# Recognition of a Salmonella pilus biosynthesis protein by a nanobody

The target is a toxin co-regulated pilus biosynthesis Q family protein from Salmonella enterica, possibly a single domain of it: MSTPTPQLTGTPVKALSSGPEWKAAAGITLQESLTAWAEKADCPNGGHWIVIWQTPVDYLVEAPLTFRGSFESALDQVFDLYRPAEKRLYAEASRAQCLVSVTGRPVDR

The starting binder is a 114-residue nanobody: QVQLVETGGGLVQPGGSLRLSCTASGFTFSKYPMTWYRQAPGKQRELVAVIARKDNHGNYTDSVRGRFTISRDNTKNMVYLQMNSLKPEDTAVYYCNVNGGNSWGQGTQVTVSS

A model of the two together, with the target as the first chain:
Amino acid sequence: MSTPTPQLTGTPVKALSSGPEWKAAAGITLQESLTAWAEKADCPNGGHWIVIWQTPVDYLVEAPLTFRGSFESALDQVFDLYRPAEKRLYAEASRAQCLVSVTGRPVDR
Amino acid sequence: QVQLVETGGGLVQPGGSLRLSCTASGFTFSKYPMTWYRQAPGKQRELVAVIARKDNHGNYTDSVRGRFTISRDNTKNMVYLQMNSLKPEDTAVYYCNVNGGNSWGQGTQVTVSS
Repeated sequence: MSTPTPQLTGTPVKALSSGPEWKAAAGITLQESLTAWAEKADCPNGGHWIVIWQTPVDYLVEAPLTFRGSFESALDQVFDLYRPAEKRLYAEASRAQCLVSVTGRPVDR
Repeated sequence: QVQLVETGGGLVQPGGSLRLSCTASGFTFSKYPMTWYRQAPGKQRELVAVIARKDNHGNYTDSVRGRFTISRDNTKNMVYLQMNSLKPEDTAVYYCNVNGGNSWGQGTQVTVSS
């Protein structure tokens, strides 16, 4: 049986209840959805994020998606969701430039 | 099919200014971000600036921030790069691009003599 006293672990639901929502509507492409998200995502240096889509591969969002958290977290979640897709998409985000680059090839290693 | 035509390059002394223009066609211009890239001899093409699709908000690589300004006119399908305080390191062929895609124009040469 767990001992409580956890008044300082307010961990569990903080992330679930707070932070902005990022929605992708069914029938809209992934590219359009992420472009719209970036326009609402504040940049630490002022202004907003921009997504450049450097691949002919795109996907139609088949069912509504909702993510919560920072813009970068929402990006991580959506690209993780699309990891099993037949033609894989890769994203790199630069907070310094407030730029997301989406490609069909991994970064060279 | 996407067509991109860059103009406005030239020879300029350090500290000088140039304004590049890019005419775009073959796609719905206002739906996409536009970018400027540059490529110096023997180097990989590198990002310089990107501008959002609807407003004149631009994001820049560190080496040009504060010196270059990207802008666009969606009624004319044009994107611009105002380059001030030019340095020899800015010498390159400059290319515009839609959304970072694979269609390229011939570019416009910028030469900053030291």

The site combines a helix bearing target Gln31, Glu32, Thr35 and Glu39, a strand running from target Ile50 to Trp53, and nearby target Gly47, His48, Gln97 and Leu99. Target residues are always marked as such, and all others belong to the nanobody. Numbering is sequential along each chain and follows no antibody scheme.

At the start, Pro33 in CDR1 and Val50 and Ala52 in CDR2 gather around target Ile50. Further along CDR2, Arg53 pairs with the helix's glutamates, while Asp55, His57 and Asn59 hydrogen-bond to target His48. In CDR3, Asn99 meets target Trp53.

All structures and binding outcomes here are computed, not measured. Each round edits the incumbent, the best design so far, and is judged against it.

## The rim and the helix face

Round 1 makes Gly58→Ala in CDR2 and Asn102→Gly in CDR3, and the variant ranks lower. Neither position holds a steady contact before or after, and His57 even gains one with target Ile50, so the contacts do not explain the result.

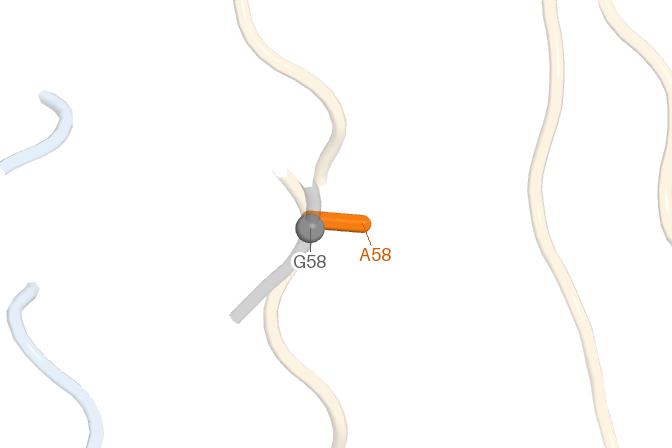
Gly58→Ala has no target residue near enough to draw; close-ups show old side chains in gray, new ones in orange and target residues in blue. Each close-up shows one of several predicted models, with close polar atoms joined by dashes; the text goes by what most predictions agree on, which may be fewer bonds.

Round 2 combines Arg53→Ser, Asp55→Asn and Asn59→Phe, with a strongly negative predicted effect. No reliable pose emerges. Serine cannot replace the salt bridges from Arg53 to target Glu32 and Glu39, and a phenylalanine ring cannot reproduce the hydrogen bonds from Asn59 to the backbone of target His48, Gln97 and Cys98. Either loss could contribute.

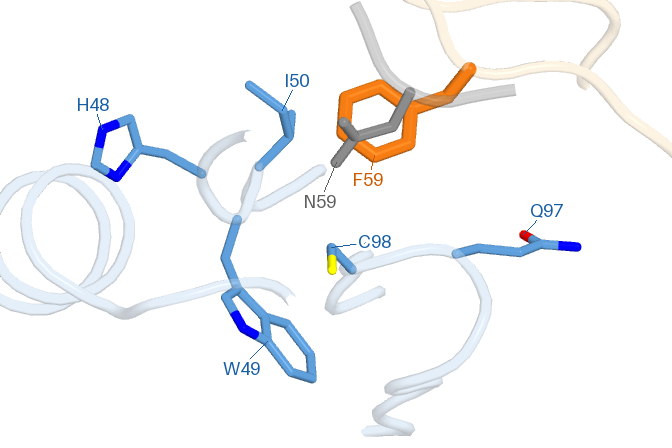
Asn59→Phe is shown with target His48, Ile50, Gln97 and Cys98.

With Pro33→Ile and Lys54→Met, round 3 is predicted to bind much worse, and its placement is uncertain. Pro33 lies against target Ile50 in the incumbent, while Lys54 only grazes target Glu39. A branched side chain may crowd the former, and methionine removes a positive charge near the latter.

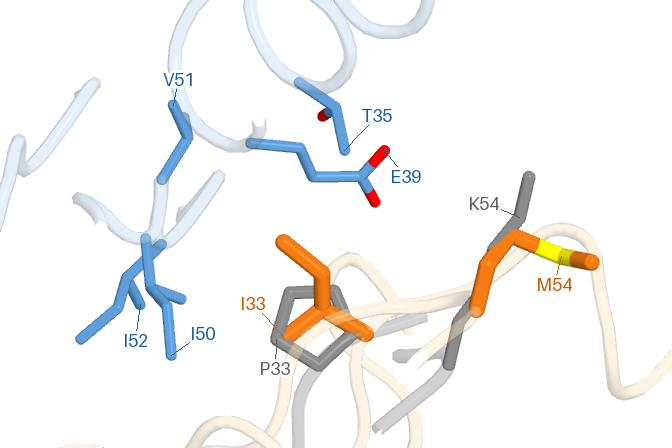
Pro33→Ile and Lys54→Met appear with target Thr35, Glu39 and Ile50.

## CDR3 and the strand edge

Round 4 tries Lys31→Ser and Asn99→Ser, which together are expected to hurt. Ser31 brushes target Glu32, where lysine had no steady partner. Ser99 keeps the hydrogen bond to the backbone of target Trp53 and adds contacts with target Gln31 and Ile52, but no longer rests against the tryptophan. Asn59 also loses its bond to target His48. New contacts need not make up for old ones.

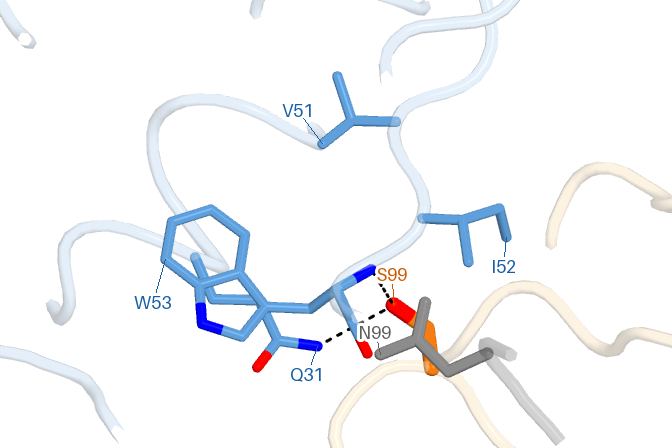
Asn99→Ser is shown with target Gln31, Ile52 and Trp53.

In round 5, Tyr32→His and Gly100→Arg are predicted to be deleterious. Position 32 loses its light touch on target Gln31, which Arg100 now skims instead of lying near target Ile52 and Gln54 as glycine did. Asn99, though unedited, lets go of target Trp53, suggesting that a bulky neighbor displaces the loop.

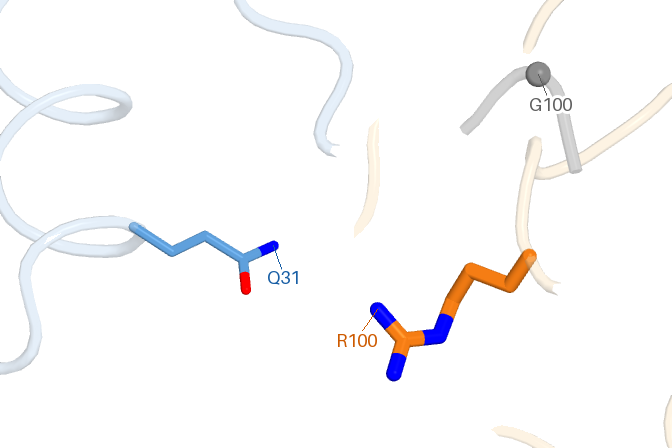
Gly100→Arg appears near target Gln31, with the old binder laid onto the new pose.

Round 6 pairs His57→Asn with Asn99→Thr and ranks far lower, yielding no dependable complex. The histidine ring that covers target Gly47 and His48 is gone, and threonine may be too short and branched to meet target Trp53 as asparagine does.

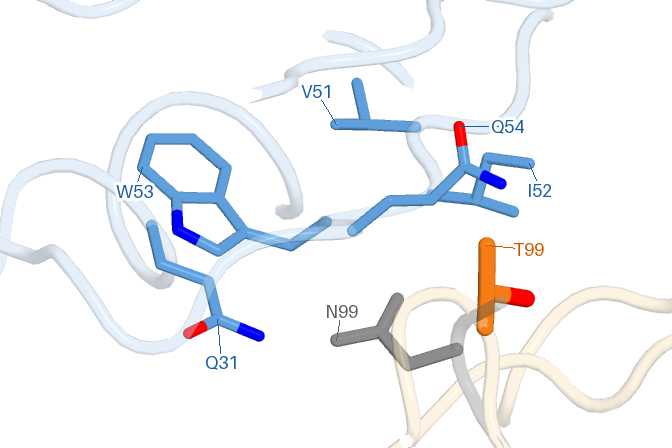
Asn99→Thr is laid onto the earlier pose, beside target Val51, Ile52 and Trp53.

For round 7, the edits are Tyr32→Lys, Ala52→Ser and Asn99→Thr, and predicted binding is much worse. Again the pose is unresolved. Position 32 previously grazes target Gln31 and Ala52 touches target Ile50, but suspicion falls on Thr99, the edit shared with round 6.

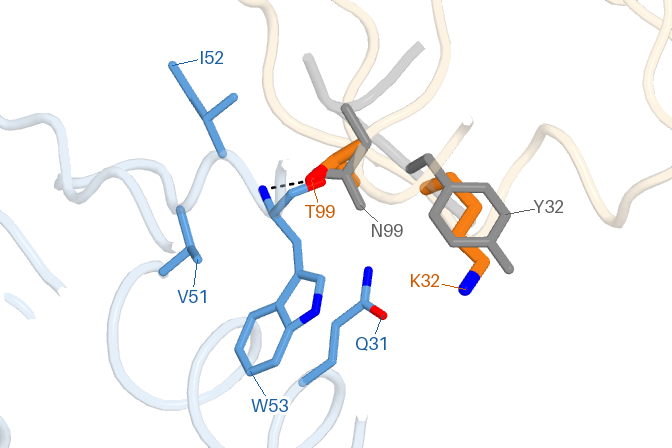
Asn99→Thr and Tyr32→Lys are shown with target Gln31, Ile52 and Trp53.

## CDR2 around target His48 and Ile50

Round 8 introduces Arg53→Gln, Asp55→Thr and Asn59→Tyr, a set expected to hurt greatly. Gln53 and Thr55 find no steady partners, so the salt bridges and the Asp55 bond to target His48 disappear. Tyr59 still bonds to that residue's backbone and lies against target Ile50 and Gln97, but His57 loses its hold on target His48. A neutral amide appears to be a poor substitute for arginine here.

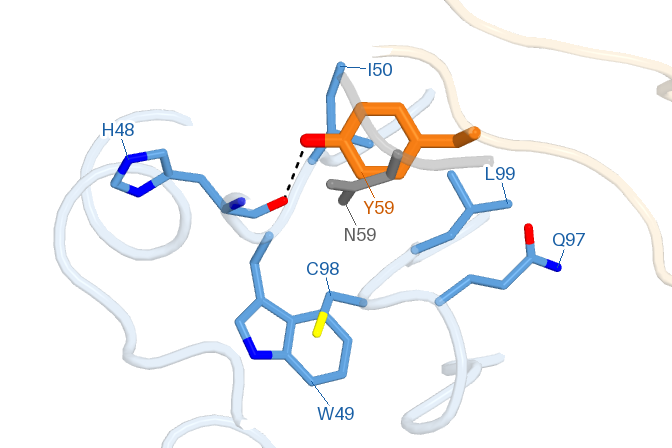
Asn59→Tyr is shown with target His48, Ile50 and Gln97.

Round 9 joins Tyr32→Lys to Asn59→Ser and is predicted to bind better, becoming the incumbent. Lys32 has no steady contact. Ser59 keeps only the backbone bond to target Gln97 and moves from target Ile50 to Leu99. Meanwhile His57 reaches target Ile50, Pro33 shifts to target Thr35, and Asn99 bonds through its backbone to target Gln31. The smaller residue may let the loops settle differently, though neither edit is tested alone.

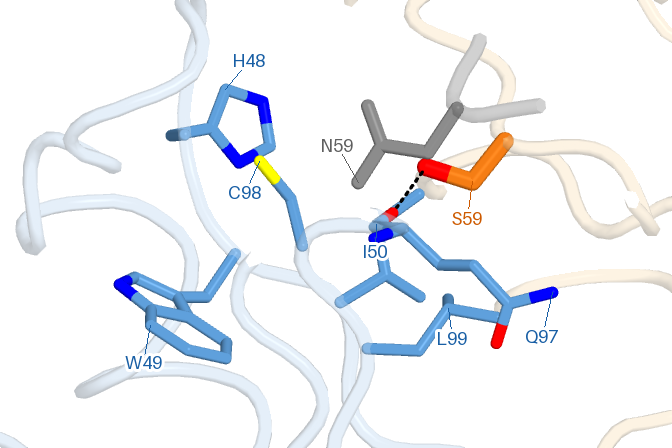
Asn59→Ser appears with target Ile50, Gln97 and Leu99.

Ala52→Gly, His57→Leu and Asn102→Tyr make up round 10, which ranks far lower. Gly52 retains only a faint contact with target Ile50. Leu57 merely skims target Gly47, giving up the histidine's packing and its backbone bond to target His48. Tyr102 gains hydrogen bonds to the backbone of target Gln54 and Thr55, but these outlying additions apparently cannot offset the central losses.

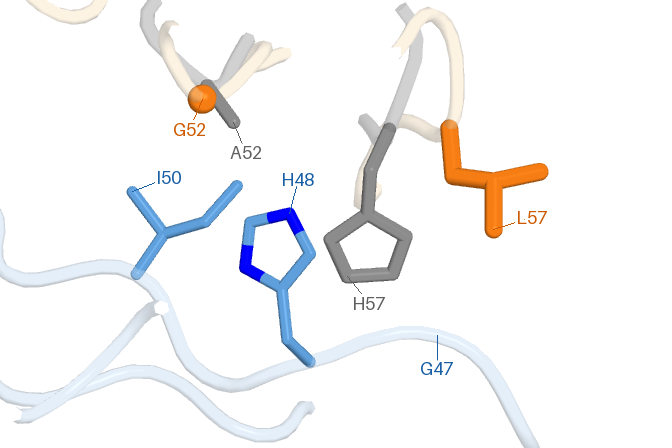
His57→Leu and Ala52→Gly are shown with target Gly47, His48 and Ile50.

## The strand and its flanking helix

Round 11 applies Lys31→Ser, Ser59→Asn and Asn99→Ser, and the predicted effect is strongly negative. Position 31 loses a glancing contact with target Glu32, while Asn59 regains target Ile50 and Cys98. Ser99 still bonds to the backbone of target Trp53, but loses the bond to target Val51 and the packing on target Ile52 and Trp53. Serine seems too short to do all that asparagine does.

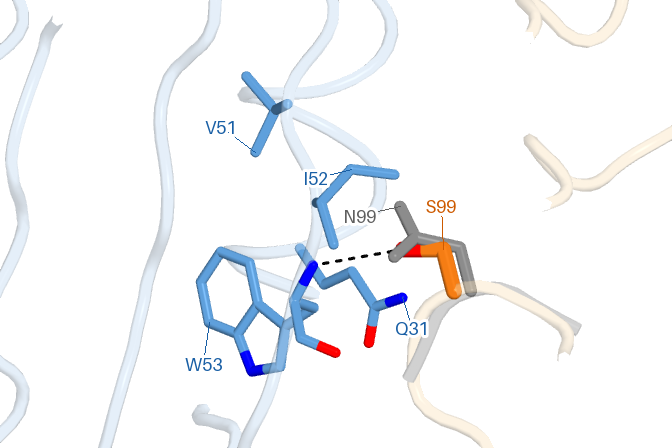
Asn99→Ser is drawn with target Val51, Ile52 and Trp53.

In round 12, Pro33→Asn, Ala52→Ser and Asn102→Gly are predicted to be beneficial, and all are carried forward. Asn33 trades proline's contact with target Thr35 for a hydrogen bond to the backbone of target Val51, the kind of partner an exposed strand edge offers an amide. Ser52 stays against target Ile50, and Gly102 gives up a slight touch on target Pro56. The new bond is a plausible cause, though not an isolated one. Ser52 and Gly102 both appear in earlier losing variants, so a group's result need not apply to each member.

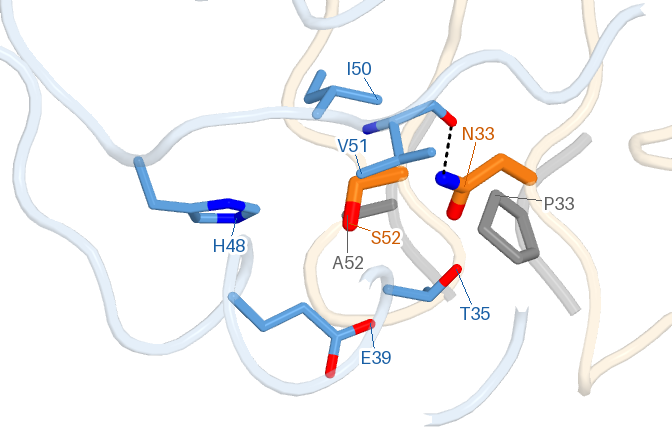
Ala52→Ser and Pro33→Asn appear with target Thr35, Ile50 and Val51.

Round 13, with Arg53→Tyr, Asp55→Ser and Gly100→Ser, is predicted to bind far worse and gives no trustworthy pose. It removes the charge facing target Glu32 and Glu39 and shortens the side chain bonded to target His48. It also adds a side chain where Gly100 pairs backbone to backbone with target Trp53.

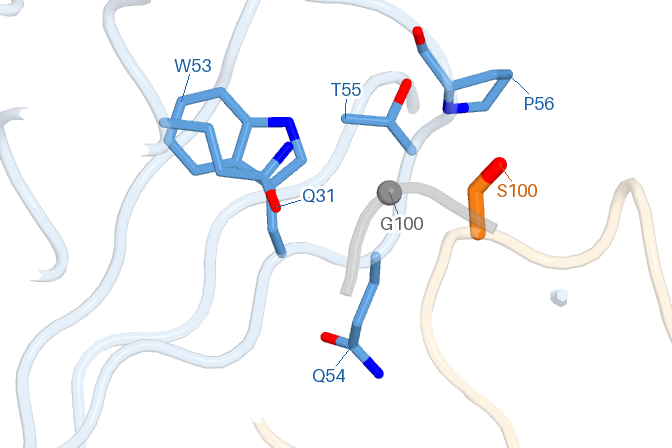
Gly100→Ser is laid onto the earlier pose near target Trp53, Gln54 and Thr55.

Round 14 makes Arg53→Tyr and His57→Phe and also ranks far lower, with no settled placement. Aromatic bulk supplies neither arginine's positive charge nor the ring nitrogens with which histidine can bond to the backbone of target His48.

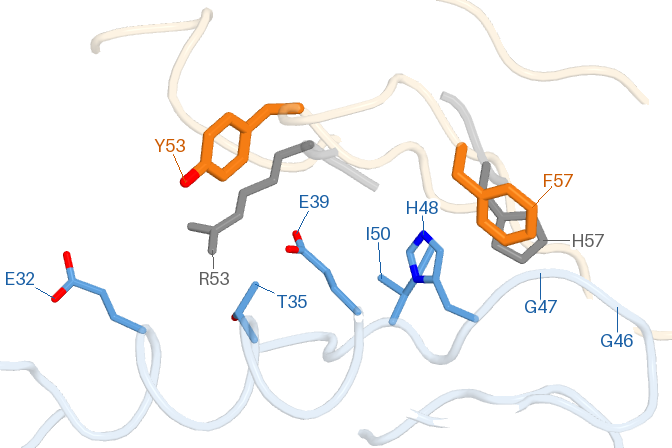
His57→Phe and Arg53→Tyr are shown with target Glu32, Glu39 and His48.

## The hydrophobic patch and its borders

Round 15 brings Val50→Pro and Gly58→Ala, which are expected to help and pass into the incumbent. Pro50 keeps valine's contacts with target Ile50 and Ile52 but leaves target Leu99, while position 58 still only brushes target Ile50. Lys32 gains a hydrogen bond to target Gln31, whereas Tyr37 and Asp55 lose theirs to target Gln54 and His48. The contacts give no clear explanation, though both edits restrict the backbone and may stiffen CDR2.

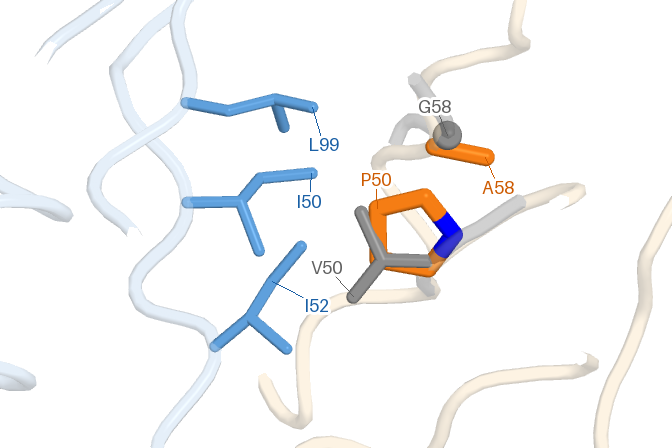
Val50→Pro and Gly58→Ala appear with target Ile50, Ile52 and Leu99.

Val98→Thr and Asn99→Leu, in round 16, are predicted to be strongly deleterious. Position 98 loses a marginal contact with target Trp53. Leu99 rests on target Ile52 and Trp53 as asparagine does, but the bonds to the backbone of target Val51 and Trp53 vanish, as does the Lys32 bond. Since leucine is similar in size, the result suggests that the amide's chemistry matters as well as its shape.

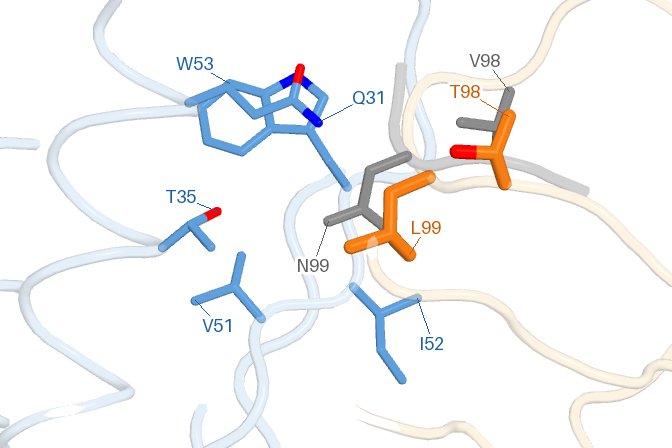
Asn99→Leu and Val98→Thr are shown with target Val51, Ile52 and Trp53.

Round 17 tests Ser52→Ala, Ser59→Asn and Asn99→Ser, and the variant ranks lower. Position 52 stays on target Ile50, and Asn59 restores its original backbone bonds. Ser99, however, misses the bond to target Val51 and the packing on target Trp53, while Lys32 loses target Gln31. This fits the earlier variants with serine at position 99.

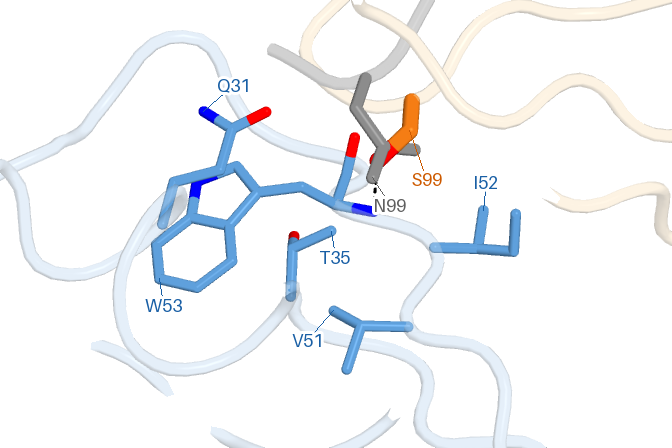
Asn99→Ser appears with target Val51, Ile52 and Trp53.

In round 18, Ala58→Pro, Ser59→Thr and Gly102→Ala are predicted to be about neutral, so the incumbent stays. Pro58 and Ala102 turn glancing positions into firmer contacts with target Leu99 and Pro56, while Thr59 only brushes target Asn45. His57 releases target His48 and Asn56 moves against it. Gains and losses may simply cancel.

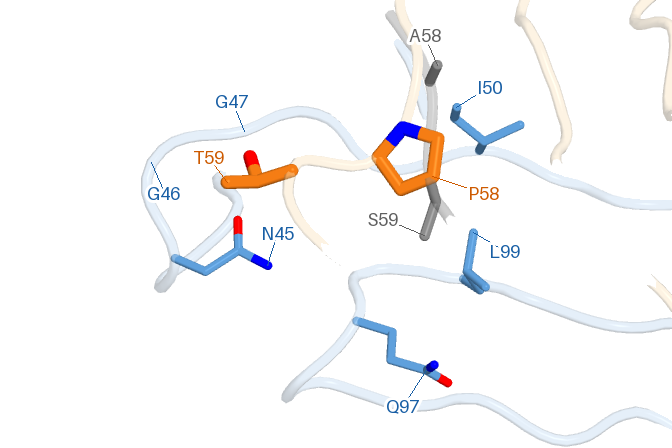
Ser59→Thr and Ala58→Pro are shown with target Asn45, Ile50 and Leu99, the old binder laid onto the new pose.

Round 19 combines Lys32→His, Arg53→Val and His57→Leu and is predicted to bind much worse. The nanobody adopts a different pose, with His32 near target Asn45 and Gly47, Val53 near target Gln97, and Leu57 on target Ile52. The lost salt bridges and hydrogen bonds probably help to fix the incumbent's orientation.

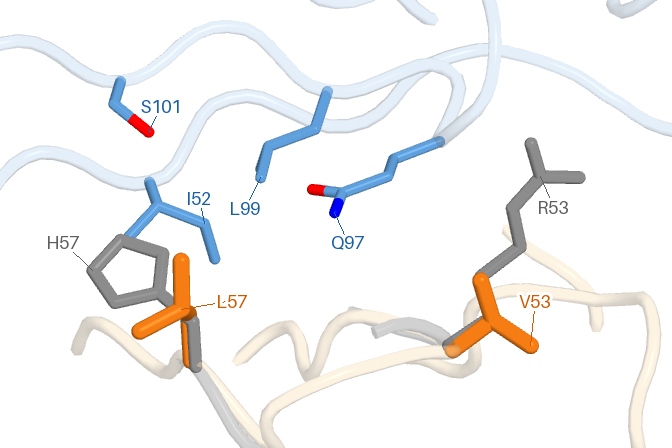
His57→Leu and Arg53→Val appear with target Ile52, Gln97 and Leu99, the old binder laid onto the new pose.

## The interface as a whole

The best design is the incumbent from round 15: QVQLVETGGGLVQPGGSLRLSCTASGFTFSKKNMTWYRQAPGKQRELVAPISRKDNHASYTDSVRGRFTISRDNTKNMVYLQMNSLKPEDTAVYYCNVNGGGSWGQGTQVTVSS

It carries Tyr32→Lys, Pro33→Asn, Val50→Pro, Ala52→Ser, Gly58→Ala, Asn59→Ser and Asn102→Gly. It ranks far higher than the start, and its interface is predicted with confidence.

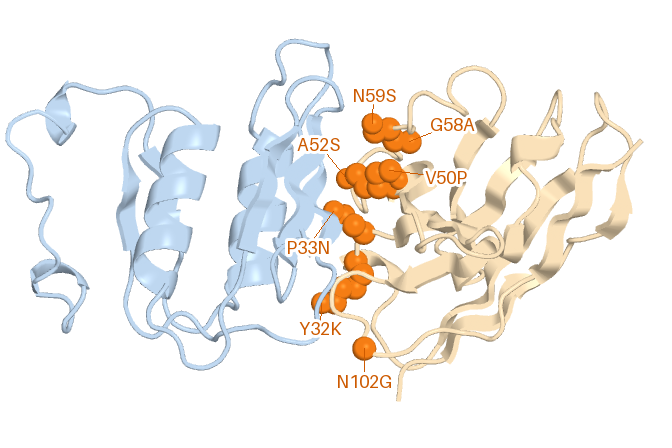
The final complex shows the target in pale blue, the binder in pale orange and side chains that differ from the start as orange spheres.

The predictions favor a binder that keeps Arg53 against target Glu32 and Glu39, His57 over target Gly47, His48 and Ile50, and Asn99 along the strand. Every variant replacing one of these ranks lower, although other edits always accompany the replacement.

Along the backbone of target Val51 and Trp53, they favor amides at positions 33 and 99, with glycine at 100 allowing a close approach. Target Ile50 and Ile52 suit compact Pro50 and Ser52, supported by framework Leu47, while Lys32 and Lys54 meet target Gln31 and Glu39 on the helix. Positions 58, 59 and 102 appear more tolerant of small residues.

The changes to avoid, on these predictions, are removing the charge at 53, replacing the polar ring at 57, making 99 shorter or nonpolar, and enlarging 100. Extra contacts at the rim are not expected to compensate for such losses.